User: The target is a toxin, or one domain of it, from the Bacteroidota/Chlorobiota group, and the binder is a nanobody.

Target: MTYKFDVEKFLIDFKHKLKIFDIIFTDRDKNRNALLELGITPQQRLEYIKSLEVENYSSGPHKDTNDTNMPDYWVYGKEINSKEVYIKINFGTMNNPVICMSFHIAEYNLDYPLKGKKE

Starting nanobody: QVQLVESGGGLVQPGGSLRLSCAASGFTFSKYNMGWFRQDPGKEREFVAALFPRYNAAAYADSVKGRFTISRDNAKNTLYLQMNNPKPEDTAVYYCARFEDFLQAKSNGAGTYWGQGTQVTVSS

A model of the two together, with the target as the first chain:
Amino acid sequence: MTYKFDVEKFLIDFKHKLKIFDIIFTDRDKNRNALLELGITPQQRLEYIKSLEVENYSSGPHKDTNDTNMPDYWVYGKEINSKEVYIKINFGTMNNPVICMSFHIAEYNLDYPLKGKKE
Amino acid sequence: QVQLVESGGGLVQPGGSLRLSCAASGFTFSKYNMGWFRQDPGKEREFVAALFPRYNAAAYADSVKGRFTISRDNAKNTLYLQMNNPKPEDTAVYYCARFEDFLQAKSNGAGTYWGQGTQVTVSS
Repeated sequence: MTYKFDVEKFLIDFKHKLKIFDIIFTDRDKNRNALLELGITPQQRLEYIKSLEVENYSSGPHKDTNDTNMPDYWVYGKEINSKEVYIKINFGTMNNPVICMSFHIAEYNLDYPLKGKKE
Repeated sequence: QVQLVESGGGLVQPGGSLRLSCAASGFTFSKYNMGWFRQDPGKEREFVAALFPRYNAAAYADSVKGRFTISRDNAKNTLYLQMNNPKPEDTAVYYCARFEDFLQAKSNGAGTYWGQGTQVTVSS
């Protein structure tokens, strides 16, 4: 079970690490195409990631079953230019950048379990 | 053991192009983070570009974004830096690096392996 406090702590830590070690973006077709489809720049993408709040939380933490030494990843959603955007991020390994694994228009509606009256 | 050999440096005019190569041996090439750094005499080594194969991702210094492209050919164990539209400020010795820890690579710390460097000079 994932509590509001756990999501808040991850976001605070993620944003702090981003300032120090920067962010990198996984190179995939969906991620590359997303900026054009949304009509946004890479700098705007970064600002949207920095603006993530608890209300944007969708799911996680999830273990990366493809690499057991990878940190857990977290899924967020955000409305950008009237489109629901799927955002998958992880903390990265020690002394390396934080990672945006996915940033693209959602293929399915996302749940937002901490939005509104979540206790 | 770990060997990194840079080539392709030289004189280039502003607005031209140059491609640096780094031949790697002594390790499983496709597995490790690799990058390009550069250094002016009397200054600290500066990050230019890196590949993070674990995440299929690349990073670039702000000063080279949109002009330089890092890539690799795993079959040839070779890392590349394509330098388009170089500026006089890009004049430096360019070093190929293999690293695990990005912070340590930026500080020339433990666990980073370097080539001998190749000189790039951008002049009019």

What is the site like?

Reply: It combines the target's helix residue Phe21, strand residues including Ile24, Ile99 and Met101, and loops around Thr26–Asp27, Asp64–Pro71 and Gly92–Pro97. Numbering is sequential along each chain, not by an antibody scheme. All structures and outcomes here come from comparing predictions, not from measurement.

User: What does Phe52→His + Tyr55→Leu do to the nanobody?

Reply: Both sit in its CDR2 loop. The starting design, our incumbent, has no reliable placement on the target, so its contacts are unknown. The pair is computed to be unfavorable, and the placement stays uncertain.

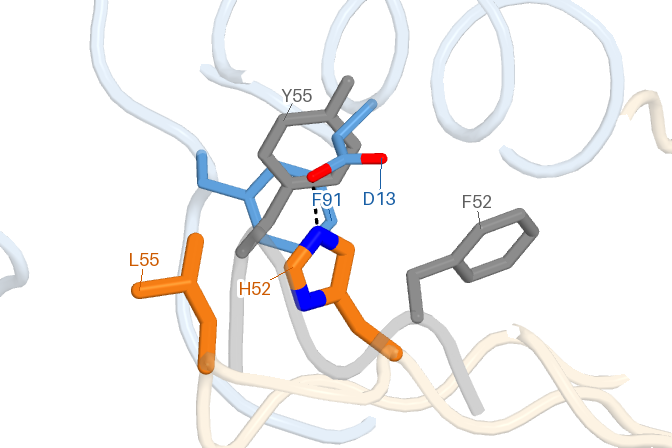
Phe52→His + Tyr55→Leu, with the old binder overlaid on the new pose, shows old side chains in gray, new ones in orange, and target Asp13 and Phe91 in blue. Only one of the repeated predictions is pictured each time, with dashes for its possible hydrogen bonds; the discussion ignores those that don't recur across predictions.

User: And Ala57→Asp + Leu103→Ala?

Reply: This adds a charge to CDR2 and shortens a CDR3 side chain. It is computed to be unfavorable, with no dependable pose to explain why.

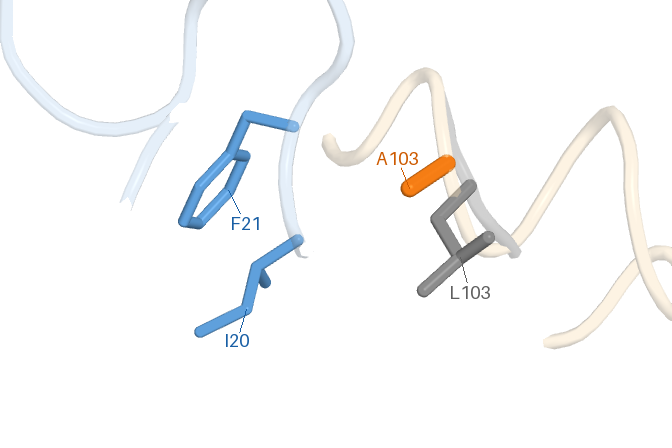
Leu103→Ala appears by target Ile20 and Phe21, with the old binder overlaid on the new pose.

User: What about Asp101→Gly + Leu103→Ile?

Reply: CDR3 loses an acid and has a hydrophobic branch moved nearer its backbone. The computed effect is unfavorable, and the nanobody remains unplaced.

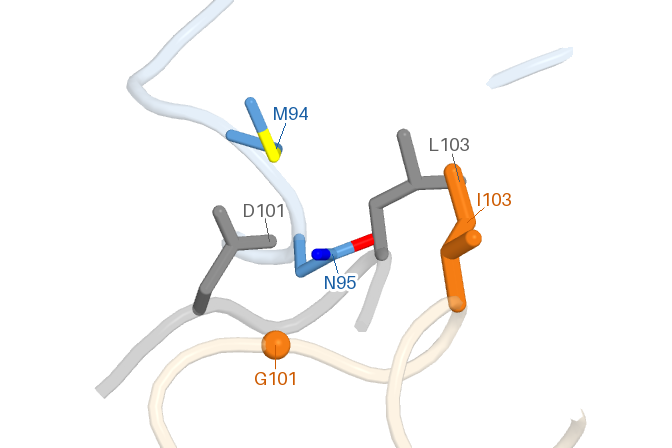
Asp101→Gly + Leu103→Ile appears by target Met94 and Asn95, with the old binder overlaid on the new pose.

User: Arg54→Glu on its own?

Reply: Reversing this CDR2 charge is computed to be unfavorable. Neither model is certain enough to reveal a cause.

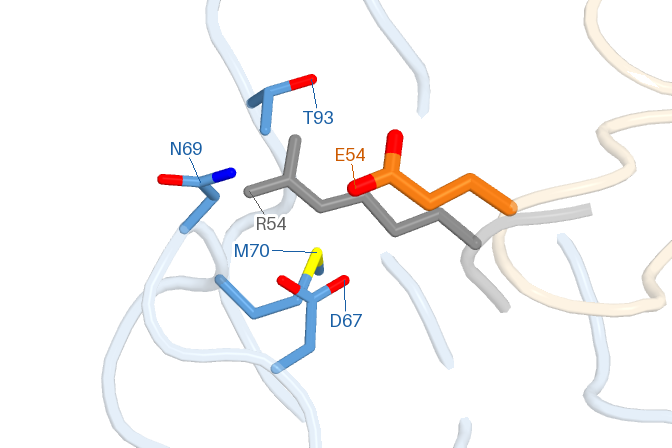
Arg54→Glu is shown with target Asp67, Asn69, Met70 and Thr93.

User: How does Tyr55→Ile + Ala58→Asp fare?

Reply: CDR2 gives up an aromatic ring and gains an acid. That is computed to be unfavorable, again without trustworthy contacts.

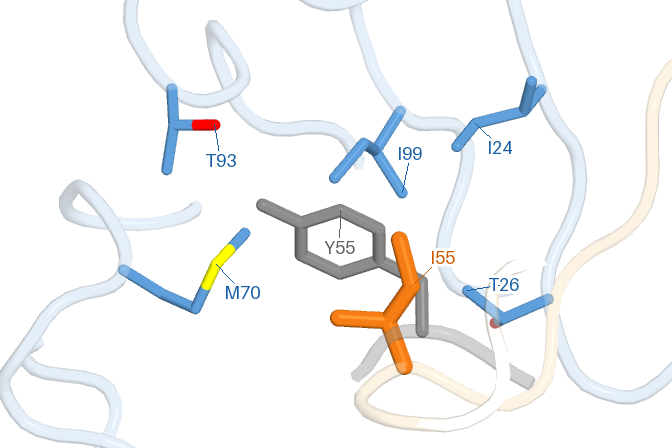
Tyr55→Ile is drawn with target Ile24, Thr26, Met70 and Ile99.

User: And Asn56→Gly?

Reply: Removing this polar CDR2 side chain allows more backbone freedom. The result is computed to be unfavorable and the pose is unresolved, so the starting design remains the incumbent.

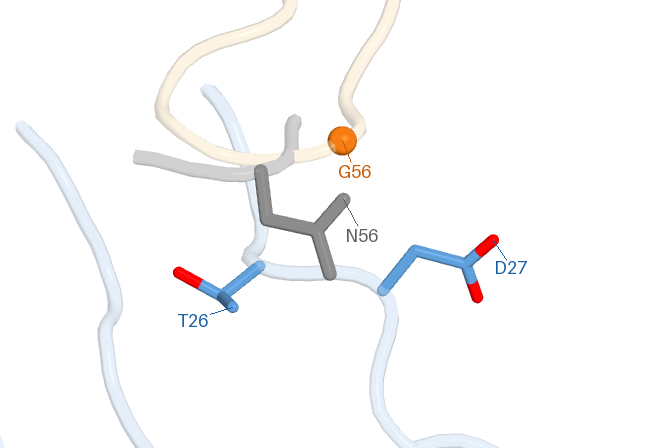
Asn56→Gly appears beside target Thr26 and Asp27.

User: What does Phe52→Trp do?

Reply: It enlarges a CDR2 aromatic whose partners are unknown. This is computed to be strongly favorable, and the design becomes the incumbent. A well-defined pose emerges, with binder Trp52 resting against target Ile24 and Pro97 and hydrogen-bonding to target Asn96. The indole probably suits this spot by combining a broad nonpolar face with a hydrogen-bond donor: phenylalanine lacks the donor, and histidine is smaller.

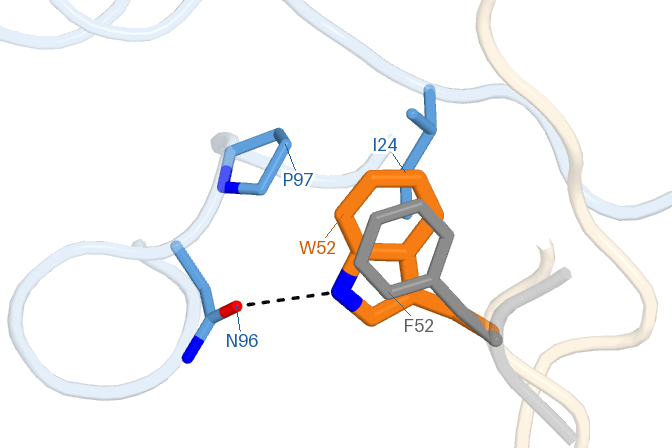
Phe52→Trp is shown with target Ile24, Asn96 and Pro97.

User: With Trp52 carried forward, what about Asp101→Asn + Leu103→Thr?

Reply: Binder Asp101 touches and hydrogen-bonds to target Asn95. Binder Leu103 lies against target Phe21 and Asn95, bonding backbone to backbone with the latter. Replacing them is computed to be strongly unfavorable. The pose becomes uncertain, perhaps because CDR3's hold on that loop is disturbed, though neither replacement can be singled out.

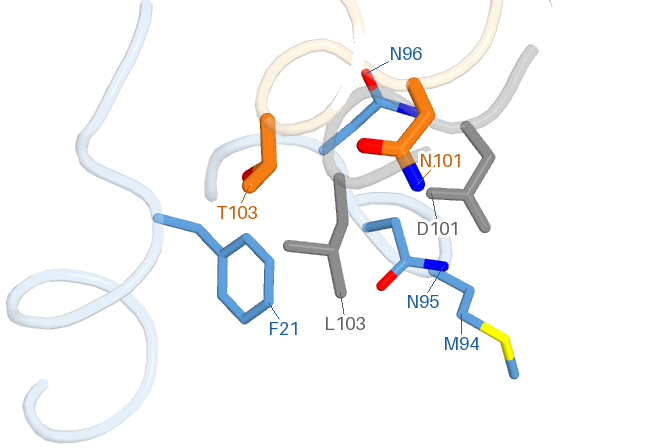
Asp101→Asn + Leu103→Thr is drawn with target Phe21, Met94, Asn95 and Asn96.

User: And Asp101→Trp alone?

Reply: This swaps the acid bonded to target Asn95 for a bulky ring. The computed outcome is strongly unfavorable, and no reliable placement survives. A small polar side chain likely fits that loop better.

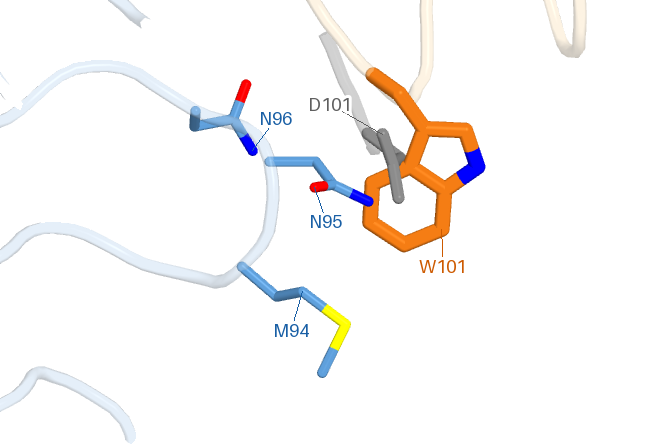
Asp101→Trp appears with target Met94, Asn95 and Asn96.

User: What about Tyr55→Thr + Ala57→Phe?

Reply: Binder Tyr55 nestles against target Met70, Ile99 and Met101, hydrogen-bonding to target Asn90 and, through its backbone, Thr26. Binder Ala57 meets target Ile24 and Phe25. The pair is computed to be strongly unfavorable and leaves the pose undefined. Threonine may leave the hydrophobic patch uncovered, phenylalanine may crowd the strand, or both.

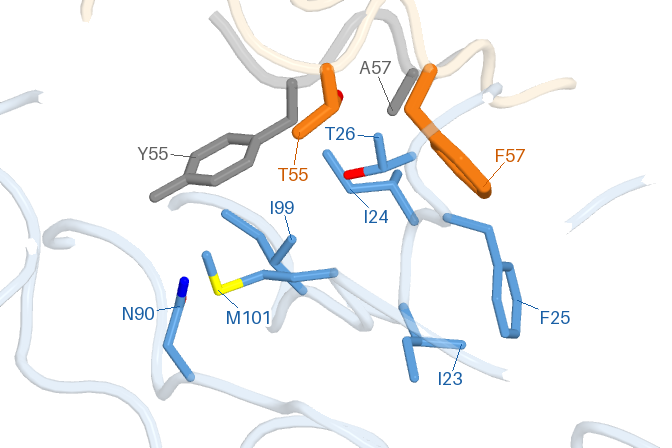
Tyr55→Thr + Ala57→Phe is overlaid on the earlier pose, with target Ile24, Phe25, Asn90, Ile99 and Met101.

User: How does Leu103→Lys fare?

Reply: The leucine contacts target Phe21 and Asn95. Lysine there is computed to be favorable and joins Trp52 in the incumbent. It keeps those contacts and the backbone bond to target Asn95. Its long carbon chain plausibly stands in for leucine, but the unchanged contacts do not explain the gain.

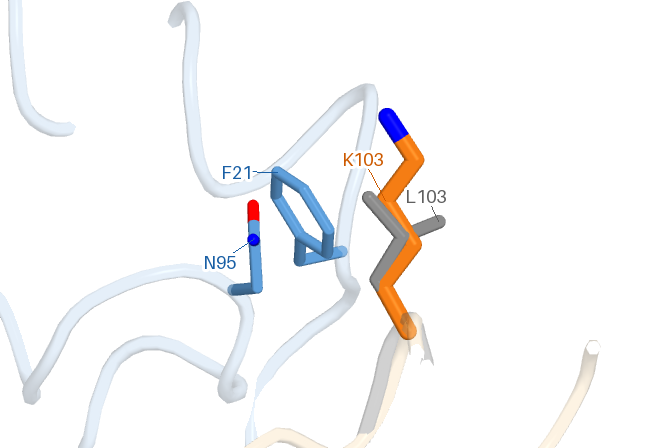
Leu103→Lys is shown beside target Phe21 and Asn95.

User: And Trp52→Gln + Ala57→Tyr?

Reply: Binder Trp52 engages target Ile24, Asn96 and Pro97, while binder Ala57 touches the same isoleucine. This design is computed to be strongly unfavorable and cannot be placed with confidence. Losing the indole and adding bulk at binder position 57 are both plausible causes.

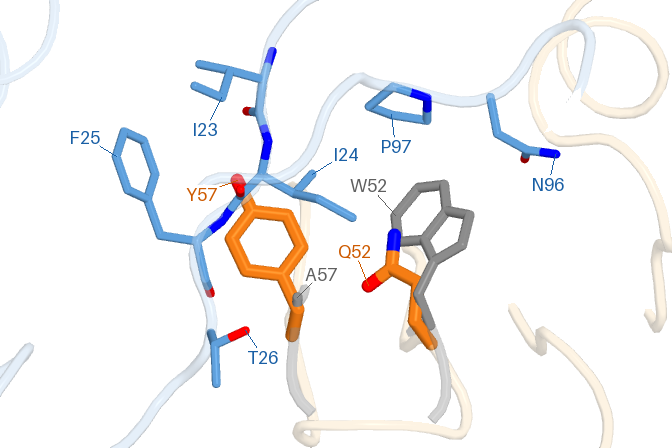
Trp52→Gln + Ala57→Tyr is overlaid on the earlier pose, with target Ile24, Phe25, Asn96 and Pro97.

User: What does Arg54→His do?

Reply: Binder Arg54 lies along target Asp67 and Met70, forming a salt bridge with the aspartate. The replacement is computed to be strongly unfavorable. Histidine keeps those neighbors, but a hydrogen bond replaces the salt bridge.

Elsewhere, binder Tyr55 gains packing against target Thr26 and Asp64 and a hydrogen bond to the latter, but loses its backbone bond to that threonine. Binder Asn56 loses a bond to target Asp27's backbone, and binder Phe102 stops packing against target Asn96. The cost may therefore reflect a wider shift across the interface.

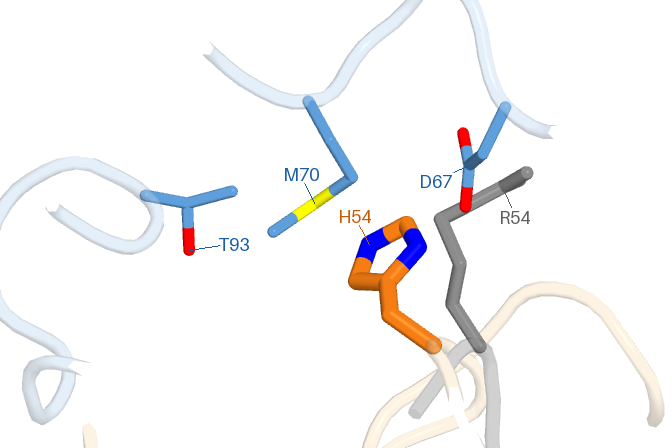
Arg54→His is drawn with target Asp67, Met70 and Thr93.

User: What about Arg54→His + Tyr55→Trp?

Reply: The incumbent's Arg54 pairs with target Asp67, and its Tyr55 contacts target Thr26, Met70, Asn90, Ile99 and Met101. Together the replacements are computed to be favorable, and both are carried forward.

Binder His54 now hydrogen-bonds to target Asp64 and also touches target Asn66 and Met70. Binder Trp55 trades target Asn90 for Pro71 while retaining the other contacts, including its backbone bond to target Thr26. Binder Phe102 additionally reaches target Pro97. Since histidine alone fares badly, tryptophan makes the difference in this background, probably by covering the hydrophobic patch more fully. Whether it would help alongside arginine is unknown.

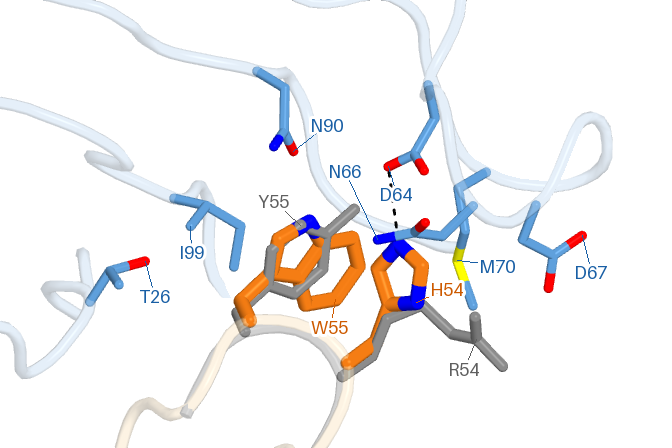
Arg54→His + Tyr55→Trp appears with target Thr26, Asp64, Asn66, Asp67, Met70 and Ile99.

User: And Asn56→Lys + Ala59→Tyr?

Reply: In CDR2, Asn56 bonds to target Asp27's backbone through its own backbone and side chain, while binder Ala59 only grazes target Ile24. The computed effect is strongly unfavorable. Binder Tyr59 contacts target Ile24 and hydrogen-bonds to target Asp22, but binder Lys56 scarcely reaches target Asp27. Losing the asparagine's bonds likely outweighs the new contacts, although the replacements are not separated.

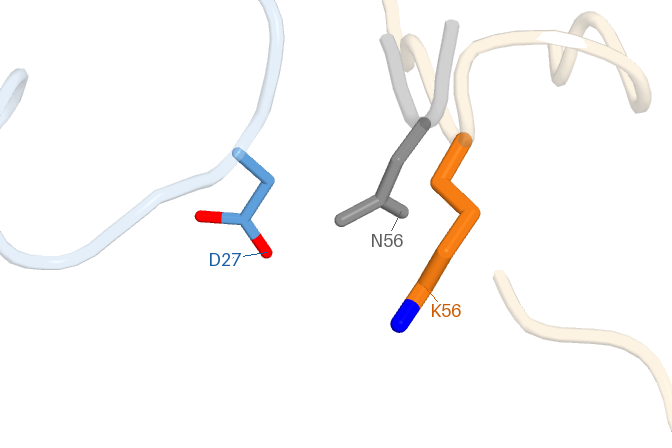
Asn56→Lys is shown beside target Asp27.

User: How does Ala59→Gly + Asp101→Asn fare?

Reply: The alanine brushes target Ile24, and the aspartate hydrogen-bonds to target Asn95. This pair is computed to be unfavorable, so the incumbent stands. Binder Gly59 remains marginal, and binder Asn101 touches target Asn95 without the hydrogen bond. That loss, or glycine's added flexibility, may be responsible.

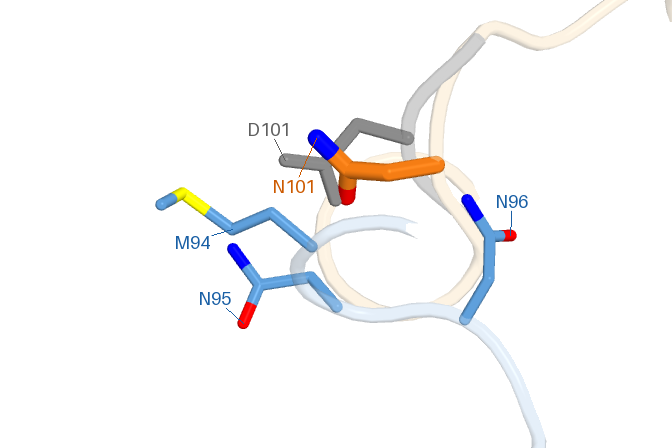
Asp101→Asn is drawn with target Met94, Asn95 and Asn96.

User: Which design is best overall?

Reply: The one carrying Phe52→Trp + Arg54→His + Tyr55→Trp + Leu103→Lys. It is computed to be strongly favorable relative to the start, with a confidently predicted interface.

Final nanobody: QVQLVESGGGLVQPGGSLRLSCAASGFTFSKYNMGWFRQDPGKEREFVAALWPHWNAAAYADSVKGRFTISRDNAKNTLYLQMNNPKPEDTAVYYCARFEDFKQAKSNGAGTYWGQGTQVTVSS

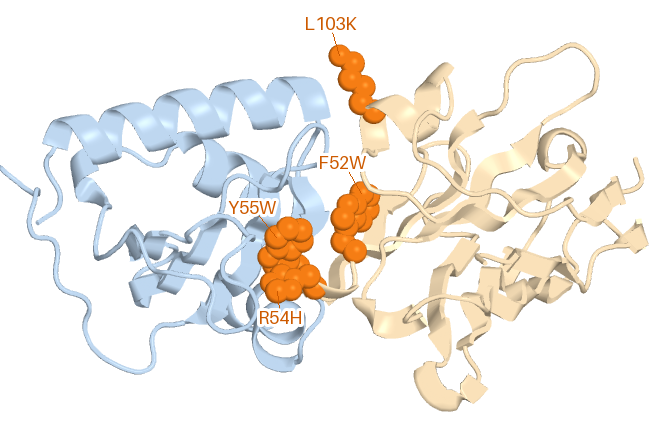
The whole final complex shows the target in pale blue and the binder in pale orange, with side chains that differ from the start as orange spheres.

User: What does this target want from a binder?

Reply: The predictions favor large aromatics at binder positions 52 and 55: tryptophan over target Ile24 and Pro97, bonding to Asn96, and tryptophan over target Met70, Pro71, Ile99 and Met101. Binder His54 is favored only alongside Trp55. Nearby, they favor keeping binder Asn56 against target Asp27's backbone and a small Ala57 against target Ile24.

In CDR3, the backbones of Glu100, Phe102 and Lys103 hold the target's Asn95–Asn96 loop. The preferred side chains are aspartate at 101, bonding to target Asn95, and a long one at 103, lysine over leucine, against target Phe21.

The predictions argue against tryptophan at binder position 101, glycine at 56, and glutamate or unaccompanied histidine at 54. Less certainly, because those replacements come in pairs, they also discourage shrinking positions 52 or 55 and enlarging 56 or 57.